# Mutations at the interface of a minibinder and an *Emiliania huxleyi* helicase

Target, a DNA 3'-5' helicase from *Emiliania huxleyi* (possibly a single domain): MAHSLGWLIAALQKEPEFTLVLVSTTKLCENVCKLLRDYEVSADCFHAQMAEEDKKVAQSNFEEAKVLVFVATMGSFGMGVHSSKPIKHVVHYGAPQSLEDYYNEVGRAGRDGAHARCTLILTSE

Starting 66-residue minibinder: DDWWKFELTFQKDPDEDEDEEELREIFEELLRLLRELFRENENVTVVLTIEFSGDRIIVRVEIFRR

Here is the predicted structure of the unmutated complex.
């Protein structure tokens, strides 16, 4: 995990940009968020197993762009949630559930014609 | 730690709908090929990046071994 995300951490430390990281499980969501915070990258996590007040705070931080990185489980983060700033990078850590979901999530980064990136990380485990 | 790197560049078509379908087909074929790679190899990480840069779409595949 740390090795496969080391490039993202280094890139964010050099040039901060608003990033959405999508993961497959709640445990991975919390672990990725902790890893980012351990390297002093501003991050929140969001998944269905969180207490309701924690979800509200995390969602508010995302909508107001108060954190640099938002880590969420795929499927907990619907199309109806919007941030005040454009997302510059969407990272999928793990396989998306469907190509339709992947394209919708990628489309969030590329909507306004500005430079944006979408990265999919797959491991053979 | 980069072992293999492949990069494709596409010019954005004024008809956005056809570009999205063509990109979807290419992406589906890439995923099929990557599934075969995973089946034949262990300890492989693949990083697939799609960059939207002005009127271009850049698809990059990086394959790493541990």
């Amino acid at each position: 995990m740390a090795h496969s995300l080391g490039w993202l951490i280094a890139a964010l430390q050099k040039e901060p940009e608003f990033t959405l990281v999508l993961v497959s499980t709640t445990k991975l969501c919390e672990n990725v968020c902790k890893l980012l915070r351990d390297y002093e990258v501003s991050a929140d996590c969001f998944h269905a197993q969180m207490a309701e007040e924690d979800k509200k705070v995390a969602q508010s931080n995302f909508e107001e762009a108060k954190v640099l990185v938002f880590v969420a489980t795929m499927g907990s983060f619907g199309m109806g949630v919007h941030s005040s700033k454009p997302i510059k990078h969407v990272v999928h850590y793990g396989a998306p559930q469907s190509l339709e979901d992947y394209y919708n999530e990628v489309g969030r980064a590329g909507r306004d014609g500005a430079h944006a990136r979408c990265t999919l990380i797959l491991t053979s485990e | 730690d980069d072992w293999w790197k492949f990069e494709l560049t596409f010019q954005k078509d004024p008809d956005e709908d056809e570009d999205e379908e063509e990109l979807r087909e290419i992406f589906e074929e890439l995923l099929r090929l990557l599934r075969e790679l995973f089946r034949e190899n262990e300890n492989v990480t693949v990083v697939l990046t799609i960059e939207f840069s002005g009127d271009r779409i850049i698809v990059r595949v990086e394959i790493f071994r541990r």

The site comprised a target strand (Ala116 to Leu122), its flanking loops and a helical face bearing Leu99, Tyr102, Tyr103 and Val106. The binder's second strand paired with the target strand through backbone hydrogen bonds, while its first helix lay against the helical face.

All structures and effects came from computational prediction, and none was confirmed by experiment. Mutations were made only in the binder, and each variant was compared with its parent, the best design up to that point.

## The paired strand and the helical face

Ile50→Leu was predicted to be neutral and was not retained. Both residues made the same backbone hydrogen bond to target Cys118, an interaction that needs no particular branching of the side chain.

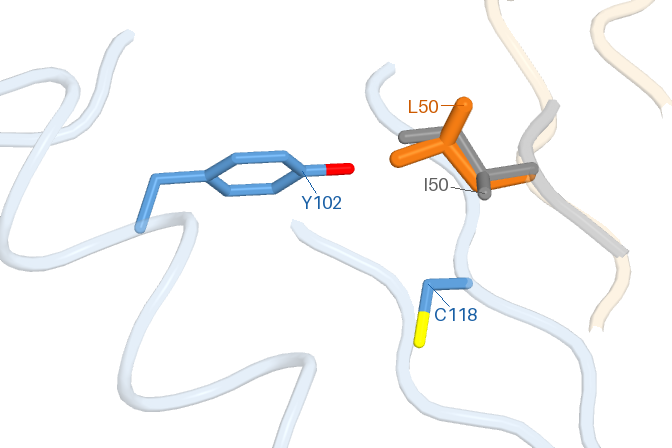
Ile50→Leu near target Tyr102 and Cys118, with the old side chain in gray, the new in orange and target residues in blue. Dashes in these pictures mark polar contacts in a single prediction; the description keeps to bonds found in a majority of the models.

With Phe27→Ile and Ser53→Asp, predicted affinity rose, and this variant became the parent. In the helix, Phe27 had rested on target Leu99 and Tyr102, whereas the smaller Ile27 met Tyr102 and Tyr103. On the strand, Asp53 lay against target His115, which serine had only grazed. Either closer aliphatic fit or the firmer histidine contact could have been responsible.

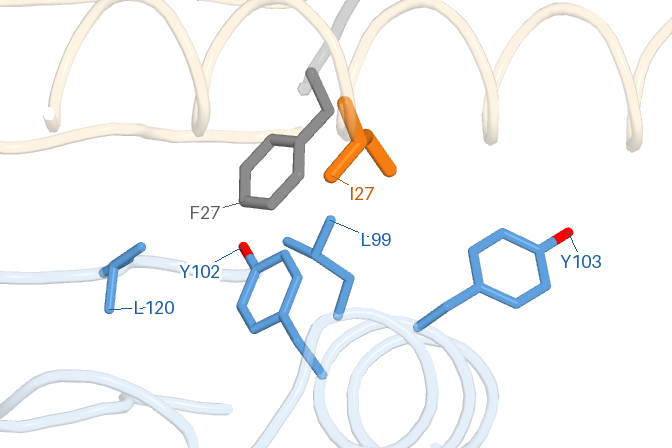
Phe27→Ile with target Leu99, Tyr102, Tyr103 and Leu120.

Arg24→Tyr with Glu51→Asp left computed binding about level, and the parent stood. Position 24 lost a salt bridge to target Glu100 but stayed against Tyr103, adding a hydrogen bond involving the backbone. Asp51 gave up contact with target His115 and formed a salt bridge to Arg117. These gains and losses may have cancelled.

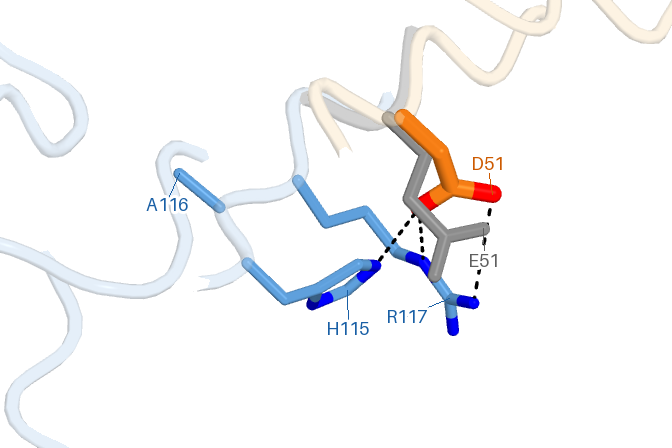
Glu51→Asp with target His115, Ala116 and Arg117.

Val47→Ile was also predicted to be neutral and was set aside. Valine only brushed target Thr119, Leu120 and Ile121, and the extra carbon added just a light touch on Trp7, probably too little burial to matter.

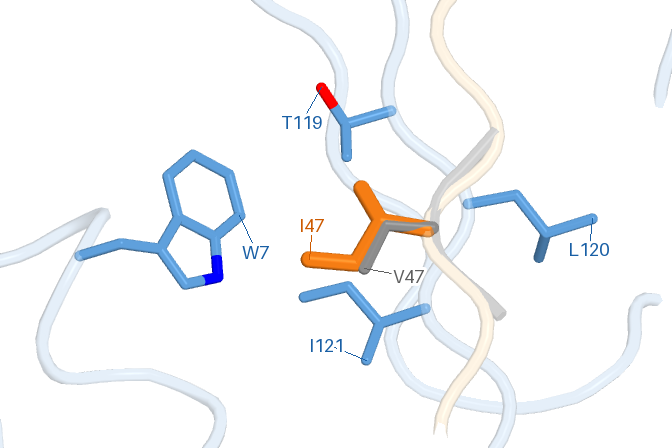
Val47→Ile with target Trp7, Thr119, Leu120 and Ile121.

## The strand end near His115

Predicted affinity fell with Glu51→Trp and Phe52→Val, which were rejected. Trp51 stayed on target Arg117 but lost glutamate's hydrogen bond to His115. Phe52 had covered target Val106 and Ala116 and paired with the Ala116 backbone; Val52 contacted Gly110 instead. The large ring may have anchored this end of the strand, although the tryptophan could also have contributed to the loss.

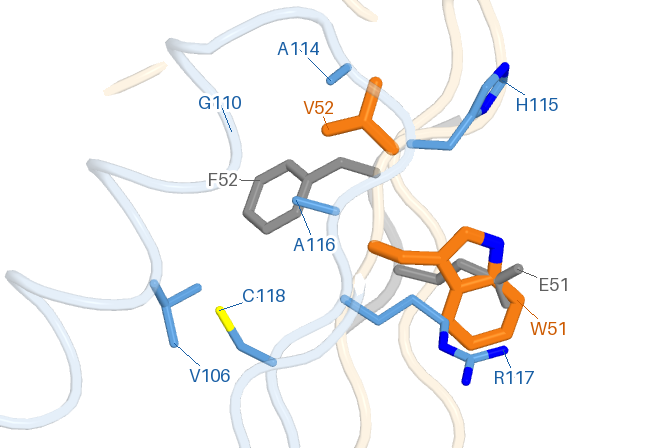
Phe52→Val and Glu51→Trp with target Val106, Gly110 and Ala114 to Cys118.

## The helix and strand around Tyr102

Glu20→Gln and Leu31→Gln together were predicted to destabilize the complex and were dropped. Position 20 lost its hydrogen bond with target Tyr103. Leu31 had touched target Leu99 and Tyr102, but glutamine kept only Leu99. A polar amide plausibly suited this hydrophobic patch poorly.

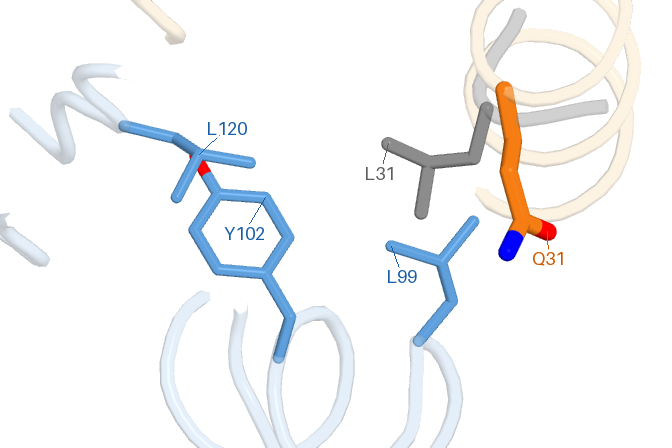
Leu31→Gln with target Leu99, Tyr102 and Leu120.

For Leu48→Glu with Glu51→Ala, computed binding went down sharply; no reliable bound structure emerged, and the variant was discarded. In the parent, Leu48 met target Leu120 through both backbone and side chain, and Glu51 contacted His115 and Arg117. Burying a carboxylate against leucine is costly and was the likelier cause, though the alanine was not tested alone.

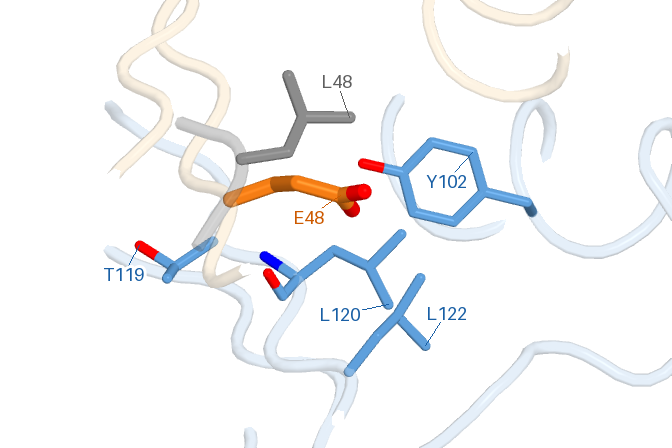
Leu48→Glu, overlaid on the parent's pose, with target Tyr102, Thr119, Leu120 and Leu122.

## The two ends of the paired strand

Phe52→Val with Asp53→Ile was predicted to be strongly deleterious and was not kept. The binder could not be placed with confidence, so its new contacts were unknown. The mutations removed the ring on target Val106 and Ala116 and the polar group beside His115. Both variants carrying Val52 had now lost predicted affinity, suggesting a need for bulk there.

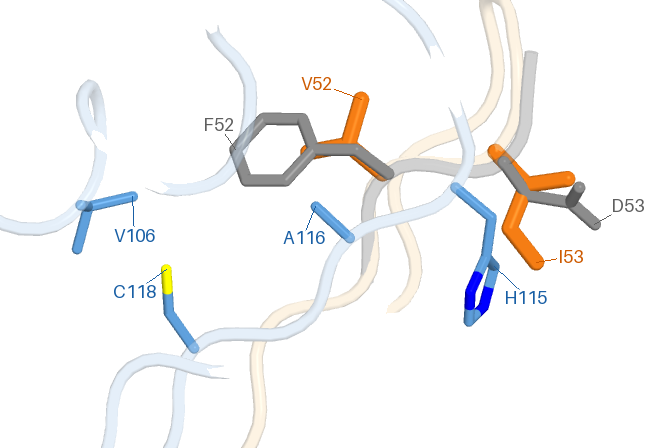
Phe52→Val and Asp53→Ile with target Val106, His115, Ala116 and Cys118.

Phe38→Lys, in the binder helix, raised predicted affinity and gave a new parent. Phenylalanine had leaned on target Leu122 and Ser124. Lysine lay along Leu122 and Thr123 and hydrogen-bonded to Ser124, whose backbone-mediated bonds with the binder shifted from Asn43 and Val44 to Glu42. A nonpolar stem with a polar tip appeared to suit this boundary between leucine and hydroxyl-bearing residues.

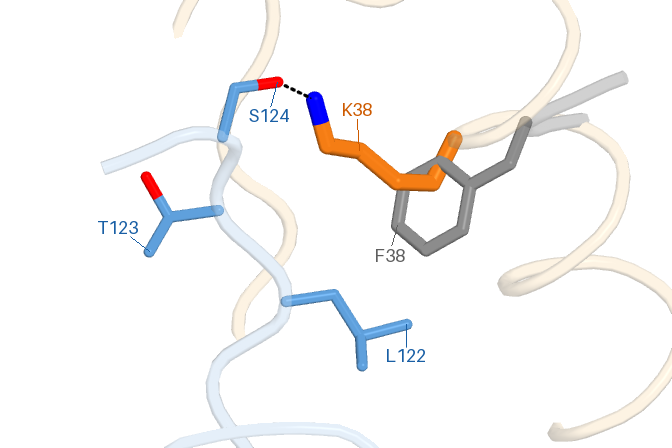
Phe38→Lys with target Leu122, Thr123 and Ser124.

## The helix near Ala95

Computed binding went up with Glu22→Arg and Arg35→Met, and both were carried forward. Neither residue at position 22 held a stable contact with the target, and Met35, like arginine, only skimmed target Ala95 and Leu122. The contacts did not account for the gain.

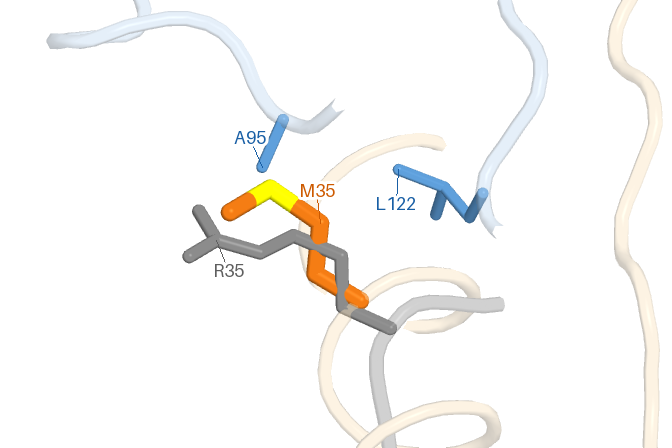
Arg35→Met with target Ala95 and Leu122.

## Side chains along the strand

Thr49→Gln and Asp53→His produced no clear change in predicted affinity and were not adopted. Gln49 reached target Thr119 for packing and a hydrogen bond, where threonine had made only glancing contact. His53 remained against target His115 and added a hydrogen bond. Such bonds may gain little when they merely replace bonds to water.

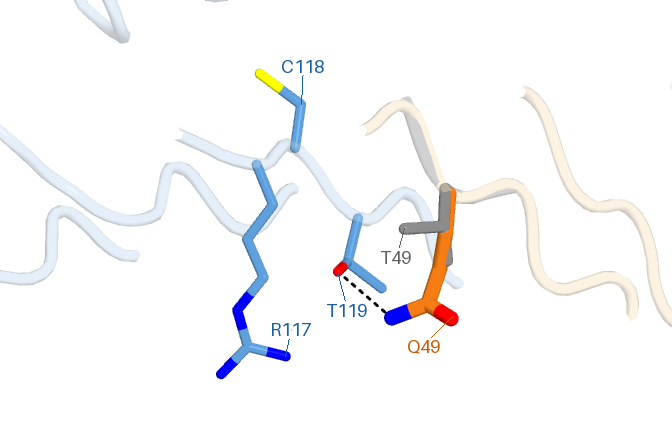
Thr49→Gln with target Arg117, Cys118 and Thr119.

Leu48→Lys with Asp53→Glu was predicted to destabilize the complex severely, leaving the parent in place. Lys48 preserved the backbone pairing with target Leu120 but lost the side-chain packing, hydrogen-bonding to Tyr102 instead. Glu53 still lay on target His115. Since both charges tried at position 48 accompanied large losses, this position probably required a hydrophobic residue.

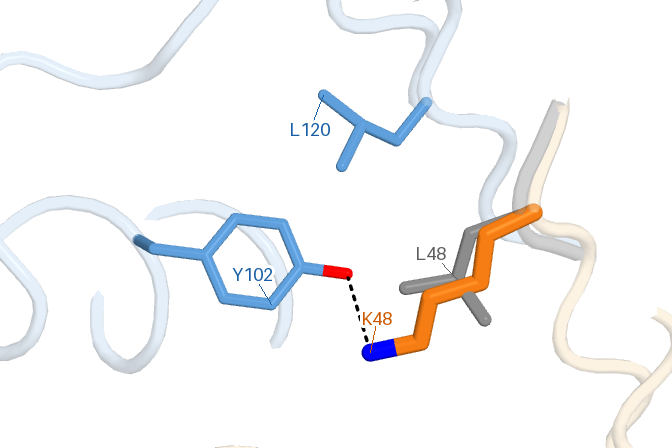
Leu48→Lys with target Tyr102 and Leu120.

## The helix from Leu122 to Leu99

Predicted affinity dropped with Leu34→Phe and Thr45→Ser, and neither was retained. Ser45 reproduced threonine's contacts with target Thr123. Leu34 had only just reached target Leu122, whereas the ring spread over Leu122, Thr123 and Ser124, and binder Lys38 lost its packing on the first two. The phenylalanine may have crowded out a better-suited neighbor.

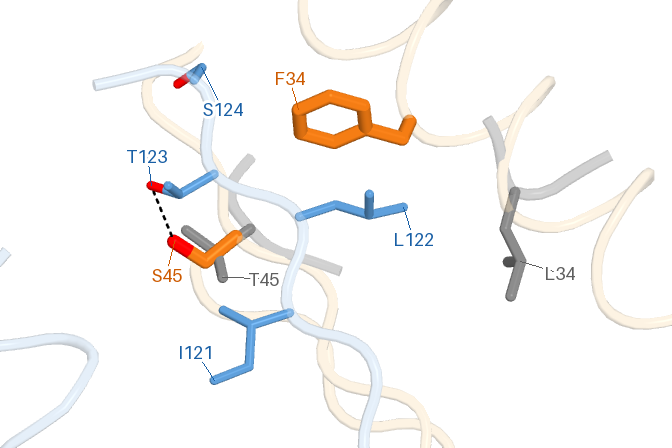
Thr45→Ser and Leu34→Phe with target Ile121 to Ser124.

The combination of Leu31→Val and Arg66→Asn was predicted to be beneficial and became the parent. Val31 kept leucine's contacts with target Leu99, Tyr102 and Leu120, and binder Met35 now reached target Pro96. The terminal Asn66 grazed target Thr123 and Ser124, where arginine had no lasting contact. A smaller hydrophobic residue at position 31 may have let the helix settle closer, but its effect was not isolated.

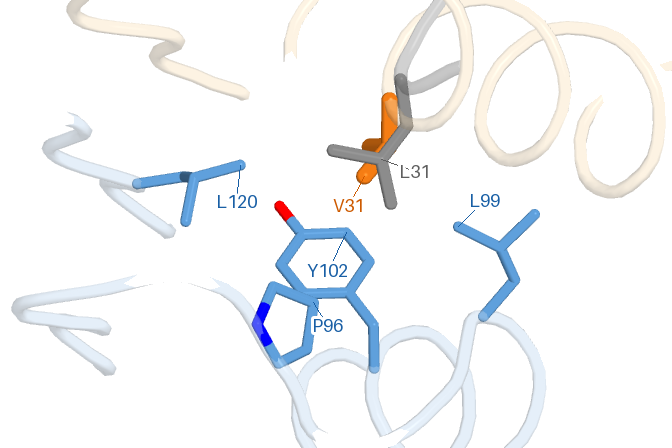
Leu31→Val with target Pro96, Leu99, Tyr102 and Leu120.

Arg32→Glu and Leu33→His left computed binding essentially unchanged and were passed over. Position 32 touched target Leu99 with either charge, presumably through the aliphatic part of the side chain. Position 33 made no persistent target contact before or after.

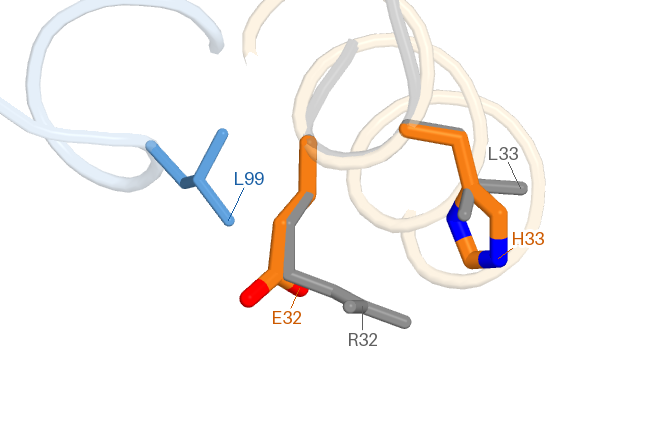
Arg32→Glu and Leu33→His with target Leu99.

## The strand backbone and its neighboring helix

With Leu34→Lys and Ile50→Pro, predicted affinity fell steeply, and the variant, which yielded no dependable complex, was rejected. Ile50 had paired with the backbone of target Cys118; proline lacks an amide hydrogen and tends to break strands. Lys34 also introduced a charge at a nonpolar position near target Leu122, so either mutation could have been damaging.

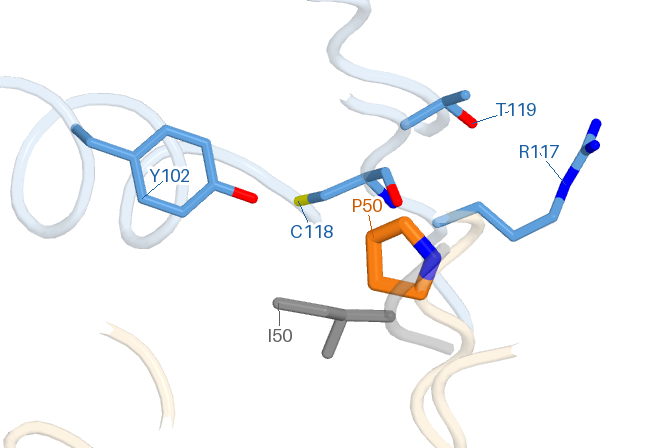
Ile50→Pro, overlaid on the parent's pose, with target Tyr102, Arg117, Cys118 and Thr119.

Met35→Val with Glu51→Tyr was predicted to be neutral, and the parent was kept. The shorter Val35 retained target Ala95 but not Pro96, which binder Val31 picked up, perhaps in compensation. Tyr51 lay on target Arg117 as glutamate had, suggesting that this contact did not require an acid.

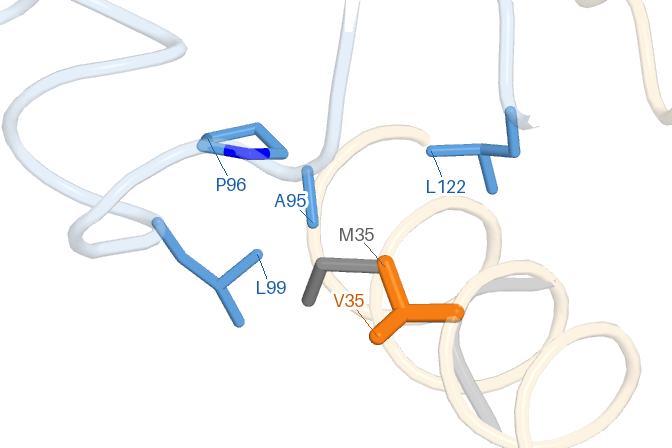
Met35→Val with target Ala95, Pro96, Leu99 and Leu122.

Glu28→Leu and Leu48→Ile made little difference to computed binding and were not taken up. Position 28 moved from target Leu99 to Tyr102 and Tyr103, while binder Val31 lost Leu99 and Leu120, an apparent exchange of one hydrophobic contact for another. Ile48 kept both the backbone pairing and the packing with target Leu120, consistent with a need for nonpolar character there.

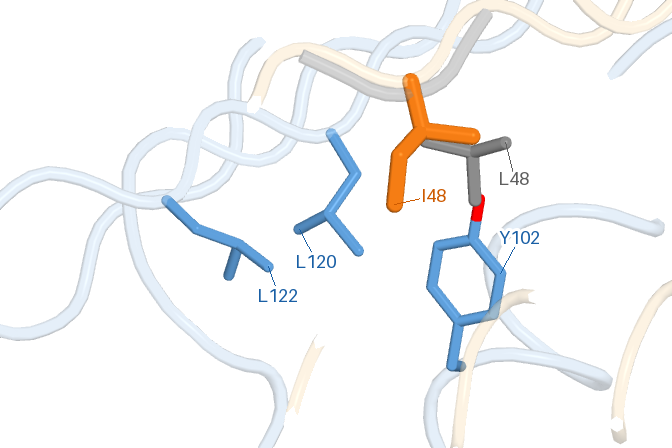
Leu48→Ile with target Tyr102, Leu120 and Leu122.

## The resulting interface

The best design carried Glu22→Arg, Phe27→Ile, Leu31→Val, Arg35→Met, Phe38→Lys, Ser53→Asp and Arg66→Asn. Its predicted affinity was far above that of the starting design, and its interface was modelled with confidence.

Final sequence: DDWWKFELTFQKDPDEDEDEERLREIIEELVRLLMELKRENENVTVVLTIEFDGDRIIVRVEIFRN

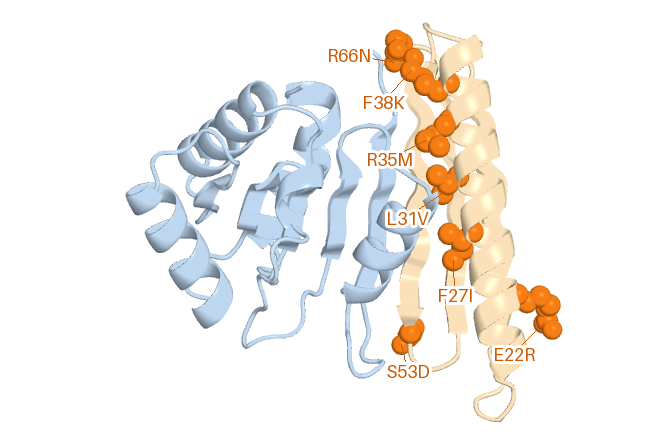
The whole final complex, with the target in pale blue, the binder in pale orange and side chains that differ from the start as orange spheres.

The predictions favored an unbroken strand, with binder positions 46, 48, 50 and 52 pairing with target Leu122, Leu120, Cys118 and Ala116. Position 48 suited leucine or isoleucine against target Leu120, and position 52 a large aromatic ring over Val106. On the helix, they favored compact aliphatic residues at 27 and 31 against the target patch around Leu99 and Tyr102, methionine or valine at 35 beside Ala95, and lysine at 38 reaching Ser124. Aspartate or histidine suited position 53 next to target His115, while binder positions 32, 33, 47, 49 and 51 tolerated some variation.

The predictions argued against charge at 48, proline at 50, valine at 52, glutamine at 31, and phenylalanine or lysine at 34. Each of these came with a second mutation, so the individual assignments remained inferences.